# Design review: a nanobody against an Actinomadura CATRA-associated small protein

The target, a CATRA-Associated Small Protein domain-containing protein or possibly one domain of it: MERWPETSVREELLDLLNEIPRWRLPDDRWDRTEQYLRALDDALAARDIAELDAAAAGVELCCARRVTRLGEPSTVPPPEPVLERVNQLIHALEPTAPETPEDPLPEPPPVPS

The starting nanobody (VHH): QVQLQESGGGLVQAGGSLRLSCAASGSTSIILSMDWDRQAPGKQRELVATIFSAGFTFYADSVKGRFTISRDNAKNTVYLQMNSLKPEDTAVYYCNAAVEGDDGGIYEYWGQGTQVTVSS

The predicted pose of the binder on its target:
């Protein structure tokens, strides 16, 4: 079980987590986001795929929500505790193997055409 | 445009059960998720359970195994079955919904809350 969660799930989580630093949310939305991120961390430790899916859905909805209240509170970037948890989660999900040097001439294969 | 109406709260002895309901009414909006939150006196509001449109459910650790969130698709109603209740479950329970509006925006709505009191 070297690769739990499986690769497709891990990649989806990394995509989501890597977006969070660019989010701007009201403070109370960051509180909810942190709660789901903590649940994500707990689900990973417990190897509980159902809880993992639910926590990820919760995080995702925090970004997509728009508040209908008049006089919306100003949005802020992620607080430091949120960023720290996001970074810890990303590192836990990515391999720590020695970096393969990027192709020194990262001339990617020709863009598919 | 979406109204949430909670019901089912009350007084119950420890070890007992209650079922809360949250009925959504209003426009033809799509409910993306429904949360139950609770706030005990002198405490911050905390998330208790969530059900997402995709069917996933989430529970706070303090209620896992005792509470079950479920949905009646025909009635646009979400339930929280609370079993093995403890005095520390005493709180006002609020329903919250994330709803996709006609404009494609996602909107948050809250109910008024229903009191649950668990006597020892």
């Amino acid at each position: 079980m070297e690769r739990w969660p499986e690769t497709s799930v891990r990649e989806e989580l990394l995509d989501l987590l890597n977006e969070i630093p660019r989010w701007r949310l009201p403070d109370d939305r960051w509180d909810r986001t942190e709660q789901y991120l903590r649940a994500l961390d707990d689900a990973l430790a417990a190897r509980d795929i159902a809880e993992l899916d639910a926590a990820a859905a919760g995080v995702e909805l925090c970004c997509a929500r728009r508040v209908t209240r008049l006089g919306e509170p100003s949005t802020v970037p992620p607080p430091e505790p949120v960023l720290e948890r996001v970074n810890q989660l990303i590192h836990a999900l990515e391999p720590t193997a020695p970096e393969t040097p990027e192709d020194p001439l990262p001339e990617p294969p020709p863009v598919p055409s | 445009q979406v109204q949430l109406q909670e019901s089912g709260g009350g007084l119950v002895q420890a070890g007992g059960s209650l079922r809360l309901s949250c009925a959504a009414s209003g426009s033809t909006s799509i409910i993306l998720s429904m949360d139950w939150d609770r706030q005990a006196p002198g405490k911050q509001r905390e998330l208790v359970a969530t059900i997402f449109s995709a069917g996933f459910t989430f529970y706070a650790d303090s209620v896992k195994g005792r509470f079950t969130i479920s949905r009646d698709n025909a009635k646009n109603t979400v339930y929280l079955q609370m079993n093995s209740l403890k005095p520390e479950d005493t709180a006002v329970y609020y329903c919250n919904a994330a709803v996709e509006g006609d404009d494609g925006g996602i909107y948050e709505y809250w109910g008024q809350g229903t009191q649950v009191t668990v006597s020892s």

The site combined a helical face of the target, bearing Arg32, Tyr36, Ala54 and Leu61, with an arginine-rich loop running from Cys63 to Arg69. The nanobody's CDR1, CDR2 and nearby framework covered the helices, while CDR3 lay along the loop. Numbering is sequential along each chain and follows no antibody scheme.

All structures and binding effects described here were predicted, and none was measured. Each candidate was built from the best design so far, called the working design, and compared with it.

## The target's arginines and the helix under CDR2

D35L+G105M was predicted to be harmless, with no real gain, so the starting sequence remained the working design. In CDR1, Asp35 had formed a salt bridge with target Arg32, which the uncharged leucine only grazed. In CDR3, Met105 rested against target Arg65, where glycine had made no lasting contact. The binder's Ile106 gained a backbone hydrogen bond to target Val67, while its Glu108 lost a salt bridge to Arg65. Gains and losses may have cancelled.

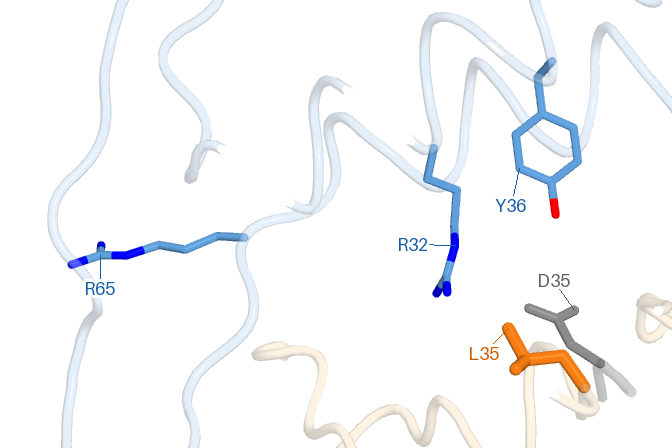
D35L near target Arg32, Tyr36 and Arg65, with the old side chain gray, the new one orange and target residues blue. In every panel, a dashed line is a polar contact in that particular model; only those that persist from model to model count as bonds in the text.

A97Q+E108A, both in CDR3, came out behind in the prediction and was dropped. The binder's Ala97 had no steady target contact, whereas its Glu108 had paired with target Arg65. The candidate could not be placed reliably on the target. Removing an acid beside a basic loop was a plausible cause, but so was crowding by the larger glutamine.

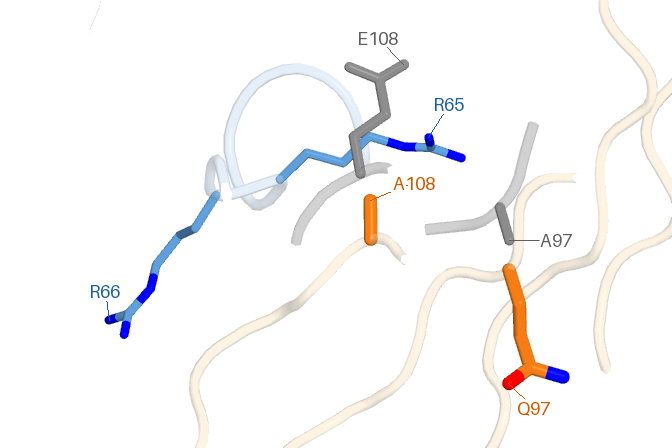
E108A and A97Q, shown with target Arg65 and Arg66.

F56L was favored by the calculation and became the working design. This CDR2 position lay against target Asp53 and Ala54 as either phenylalanine or leucine, so the contacts did not explain the gain. A smaller hydrophobic side chain may simply have fitted that stretch of helix more comfortably.

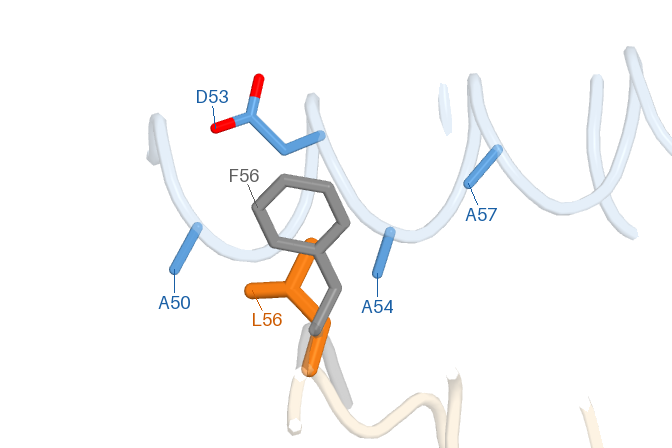
F56L beside target Ala50, Asp53, Ala54 and Ala57.

A54S+I106Y+E108D left the prediction essentially unchanged and was not kept. The binder's position 54, in CDR2, stayed clear of the target. Tyr106 retained isoleucine's backbone hydrogen bond to target Arg66 but leaned on that residue instead of Ala64. In the working design, Glu108 had salt bridges to target Arg29 and Arg65 and a backbone bond to Arg66. The shorter aspartate paired with Arg29 and Arg66 and gave up the backbone bond.

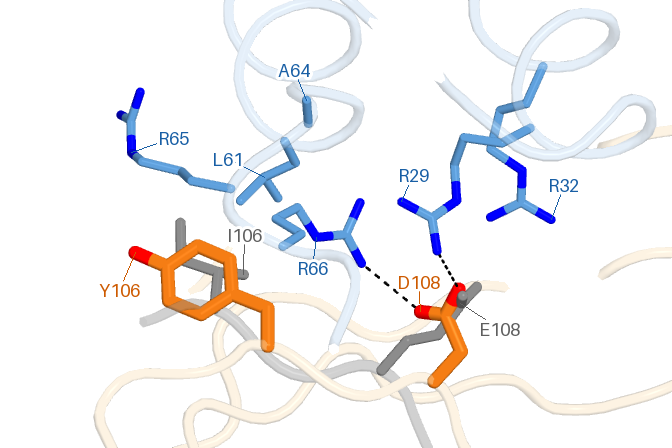
E108D and I106Y with target Arg29, Leu61, Ala64, Arg65 and Arg66.

## CDR1 and the start of the target loop

The calculation strongly disfavored S33E+D35E+F58G, which was discarded without yielding a dependable pose. The binder's Ser33 had only brushed target Leu61 and Arg65, its Asp35 had paired with Arg32, and its Phe58, in CDR2, had covered Tyr36 and Ala39. Glycine removed that aromatic cover, while Glu33 introduced a charge beside a hydrophobic leucine. Either could have been costly.

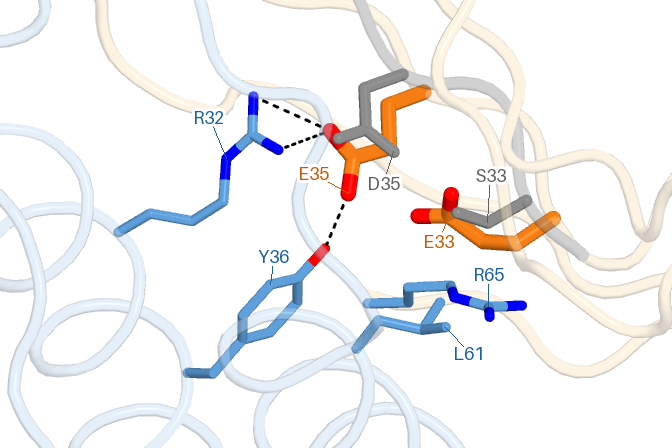
D35E and S33E near target Arg32, Tyr36, Leu61 and Arg65.

S33N+N96E+Y107L fell far behind in the prediction and was also set aside. The binder's Ser33 and Asn96 had touched the target only lightly, the latter at Arg32 and Arg65, while its Tyr107 had lain against Arg66 and Thr68. No trustworthy pose emerged to show which mutation mattered. Adding an acid near arginines was evidently not enough to offset whatever was lost.

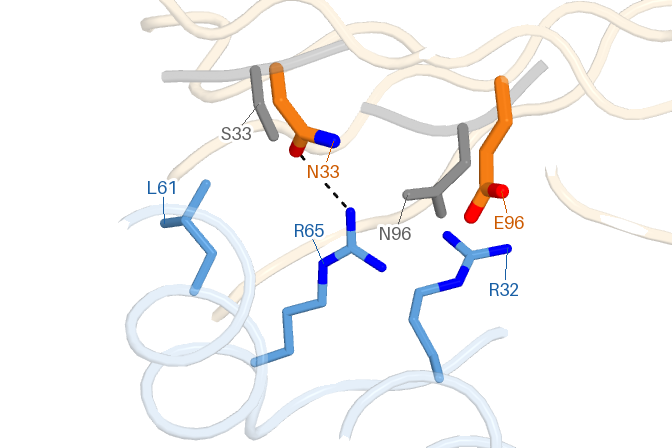
N96E and S33N with target Arg32, Leu61 and Arg65.

I106Y+E108D was predicted to be harmful and was not adopted. Tyr106 kept isoleucine's contact with target Ala64, and its backbone bonds shifted from Arg66 to Arg65 and Val67. Asp108, however, hardly reached target Arg29 and Arg66, and glutamate's salt bridges were gone, a likely cost. This candidate differed from the earlier neutral triple only in lacking A54S, which hinted at an indirect benefit from that serine.

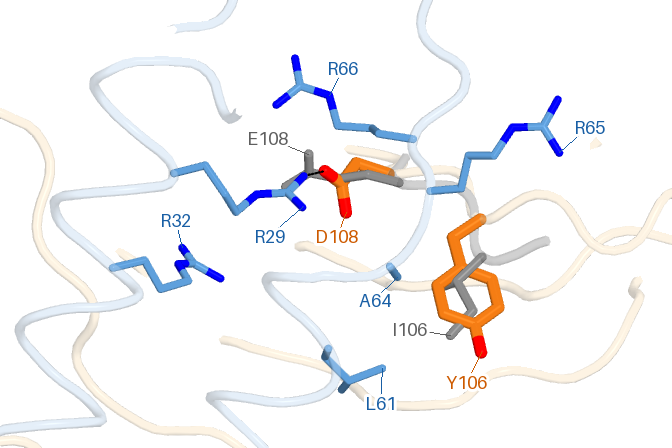
I106Y and E108D among target Arg29, Leu61, Ala64, Arg65 and Arg66.

A98T+I106Y came out ahead in the prediction, and both mutations entered the working design. In CDR3, Ala98 had just skimmed target Arg65, whereas threonine settled against Leu61. Tyr106 extended isoleucine's contact with target Ala64 to Leu61 and Cys63, and its backbone bonded to Arg65 instead of Arg66. The binder's Tyr107 and Glu108 also gained contacts along the loop. Fuller burial of target Leu61 probably helped, though neither mutation was tested alone.

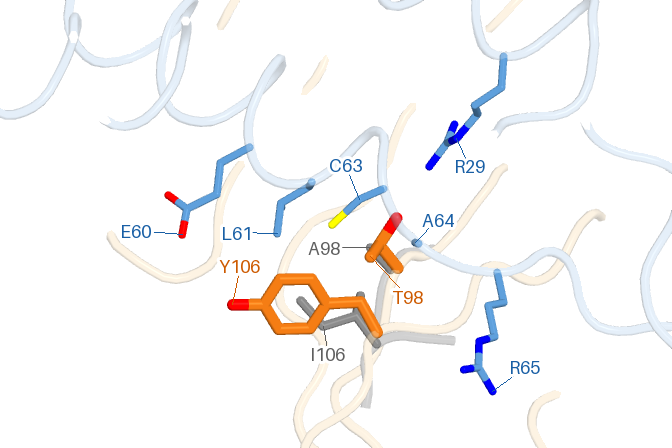
I106Y and A98T around target Leu61, Cys63, Ala64 and Arg65.

L56K+T98A+Y106T was predicted to be very harmful and was rejected. Lys56 still touched target Asp53 but formed no salt bridge, and leucine's contact with Ala54 disappeared. Ala98 no longer reached target Leu61, and Thr106 traded tyrosine's packing and backbone bond for glancing contact with Arg66 and Val67. The binder's Glu108 lost its backbone bonds to the loop too. The small side chains appeared to uncover Leu61 and loosen CDR3, although the lysine may have contributed.

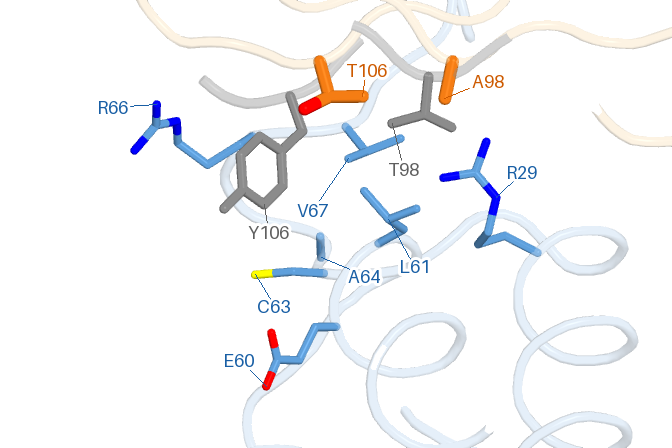
Y106T and T98A with target Leu61, Cys63, Ala64, Arg66 and Val67.

## Around target Tyr36 and Leu61

F58M+Y107V was disfavored by the calculation, leaving the working design as it was. Met58 kept phenylalanine's contacts with target Tyr36 and Ala39 and added Ala54 and Ala55. Val107 touched target Arg65 and Val67, just as tyrosine had. No lost contact accounted for the decline, but both mutations removed a broad, rigid ring that may have fitted more closely.

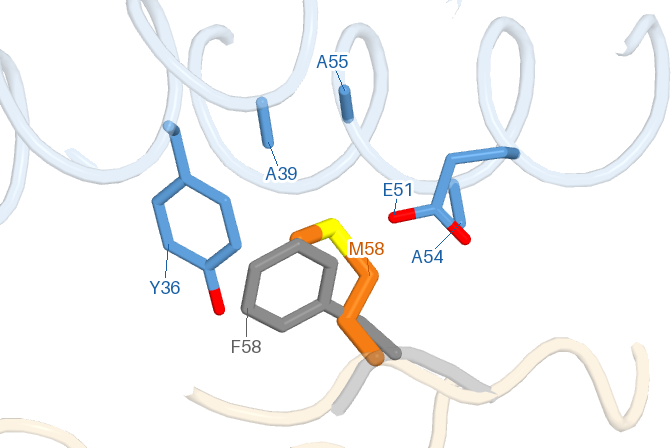
F58M against target Tyr36, Ala39, Ala54 and Ala55.

D35E made no appreciable difference to the prediction, and aspartate was retained. The longer acid preserved the salt bridge to target Arg32, lay against that side chain and added a hydrogen bond to Tyr36. Either acid therefore seemed acceptable, and D35E alone was unlikely to explain the earlier steep decline of S33E+D35E+F58G.

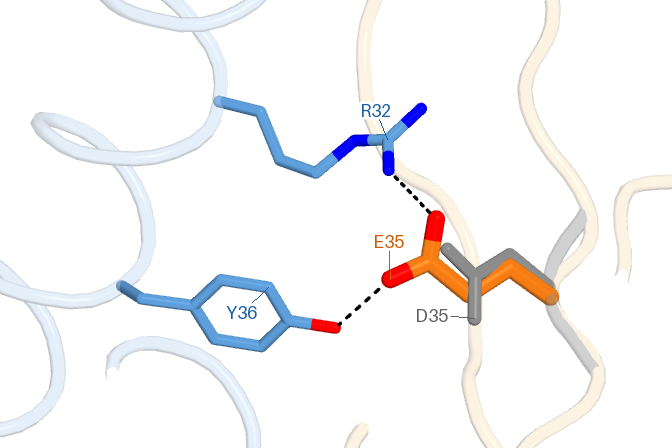
D35E beside target Arg32 and Tyr36.

S33E+L56F+Y106I landed far behind in the prediction and was abandoned, with no reliable pose. It undid two adopted mutations, replacing the leucine on target Asp53 and Ala54 and the tyrosine on Leu61, Cys63 and Ala64. It also put glutamate where the binder's Ser33 had grazed target Leu61. Since Phe56 and Ile106 had been compatible with a modelled complex at the start, suspicion fell on the new charge, without proof.

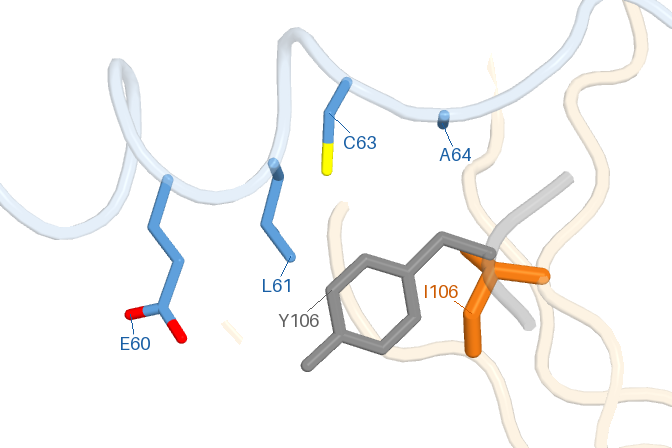
Y106I near target Glu60, Leu61, Cys63 and Ala64, with the candidate laid onto the earlier design's pose.

V99I was predicted to be harmless but no help, and it was not carried forward. Neither valine nor isoleucine at this CDR3 position made steady contact with the target, so the extra methylene had no apparent way to contribute.

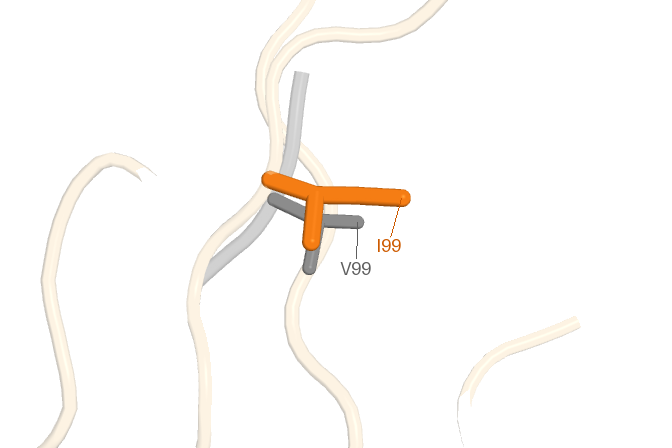
V99I, with no target residue close enough to be drawn.

F52M+Y59L, both in CDR2, was heavily disfavored by the calculation and discarded. The binder's Phe52 had spread across target Ala54, Ala57, Gly58 and Leu61, where small side chains left a shallow surface suited to a flat ring. Methionine reached only the alanines. That lost coverage was the visible explanation, although the binder's Tyr59, which like its replacement made no steady target contact, might have supported the nanobody's own fold.

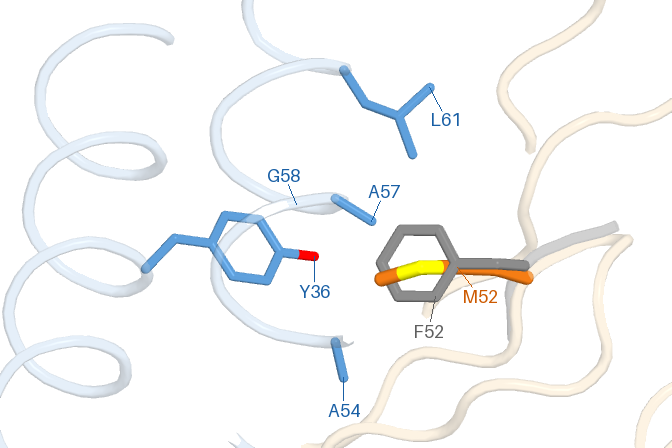
F52M over target Tyr36, Ala54, Ala57, Gly58 and Leu61.

## The helical face and the basic loop

S33A+A54S+E108D was predicted to be helpful, and all three mutations joined the working design. Ala33 sat against target Leu61, which serine had scarcely touched, adding a small nonpolar group to that patch. The binder's Ser54 again made no steady contact. Asp108 kept glutamate's salt bridges to target Arg29 and Arg66 but lost its backbone bonds to Arg65 and Val67, and some packing elsewhere also lapsed. Ala33 offered the clearest rationale, yet the credit could not be divided.

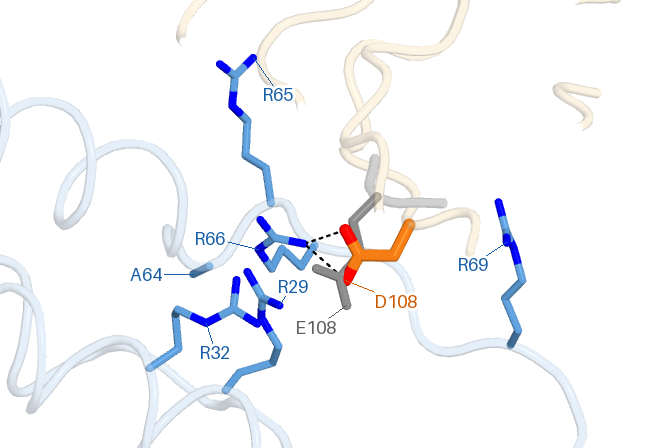
E108D among target Arg29, Arg32, Arg65, Arg66 and Arg69.

F58L+G104V+Y107W came out far behind in the prediction and was not kept. Leu58 held phenylalanine's contacts with target Tyr36, Ala39 and Ala54 and added Glu51 and Ala55. In CDR3, Val104 lost glycine's backbone hydrogen bond to target Arg65, and Trp107 moved to Thr68 from tyrosine's place on Val67 and Arg69. The binder's Ala33 also left target Leu61, and its Tyr106 lost a backbone bond to Arg65. The bulkier residues may have pushed CDR3 out of register.

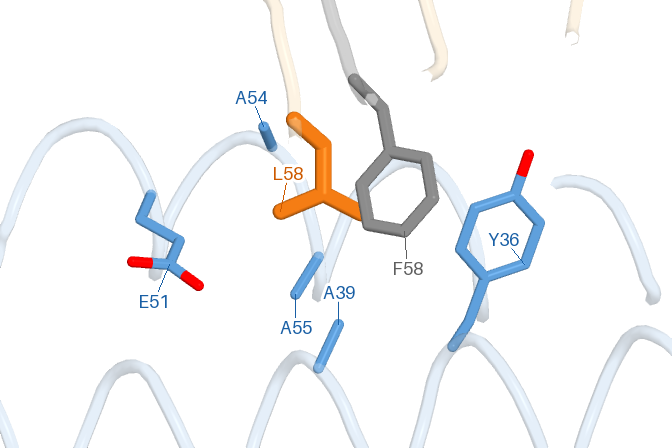
F58L with target Tyr36, Ala39, Glu51, Ala54 and Ala55.

The calculation sharply disfavored T50P+Y107L, so the working design stood. In CDR2, Thr50 had hydrogen-bonded to target Tyr36, whereas proline barely reached it and could also have strained the nanobody's strand. Leu107 kept tyrosine's contact with target Val67 but not with Arg69, and the binder's Ala33 slipped off Leu61. Both mutations removed interactions, and either could have driven the result.

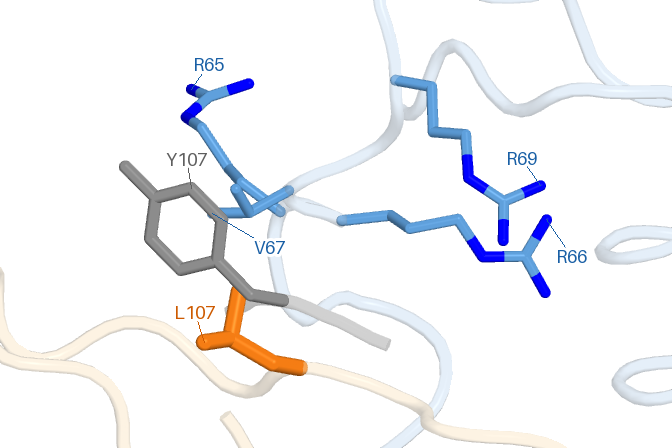
Y107L beside target Arg65, Arg66, Val67 and Arg69.

## The interface as a whole

The best design carried S33A+A54S+F56L+A98T+I106Y+E108D. It came out far ahead of the start in the prediction, with moderate confidence in its modelled interface.

Its sequence: QVQLQESGGGLVQAGGSLRLSCAASGSTSIILAMDWDRQAPGKQRELVATIFSSGLTFYADSVKGRFTISRDNAKNTVYLQMNSLKPEDTAVYYCNATVEGDDGGYYDYWGQGTQVTVSS

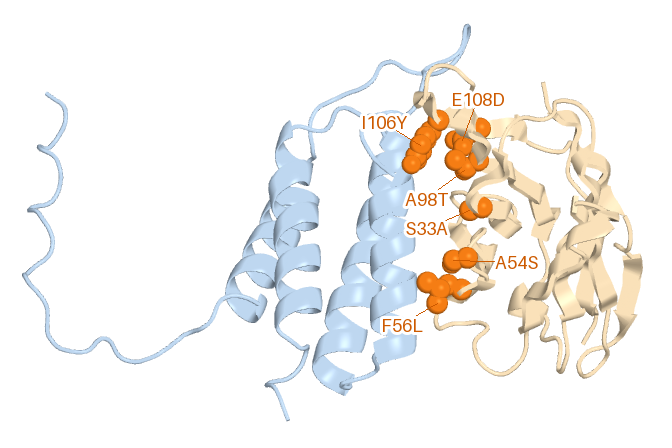
The whole final complex, with the target pale blue, the binder pale orange and side chains that differ from the start as orange spheres.

On the target's helices, the predictions favored close, largely nonpolar coverage. Target Leu61 was surrounded by the binder's Leu32, Ala33, Phe52, Thr98 and Tyr106, and target Tyr36 by Leu47, Phe58 and the hydrogen-bonding Thr50. Leucine was preferred to phenylalanine at binder position 56, the only gain traced to a lone mutation.

Along the target's loop, the predictions favored a CDR3 that bonded through its backbone at Gly104 and Tyr106 and laid Tyr107 over target Val67 and Arg69. Acids met the arginines: binder Asp35 and Asp37 paired with target Arg32, Glu100 with Arg65, and Asp108 with Arg29 and Arg66. Either acid could serve at position 35 and, depending on its neighbors, at 108.

The predictions argued against larger polar residues at binder position 33, proline at 50, a small side chain at 106, and replacing Phe52, Phe58, Gly104 or Tyr107. These warnings all came from combined mutations and remained provisional. Overall, the calculation favored a binder that kept its aromatic rings on the helices and loop, enclosed target Leu61 and offered acids to the surrounding arginines.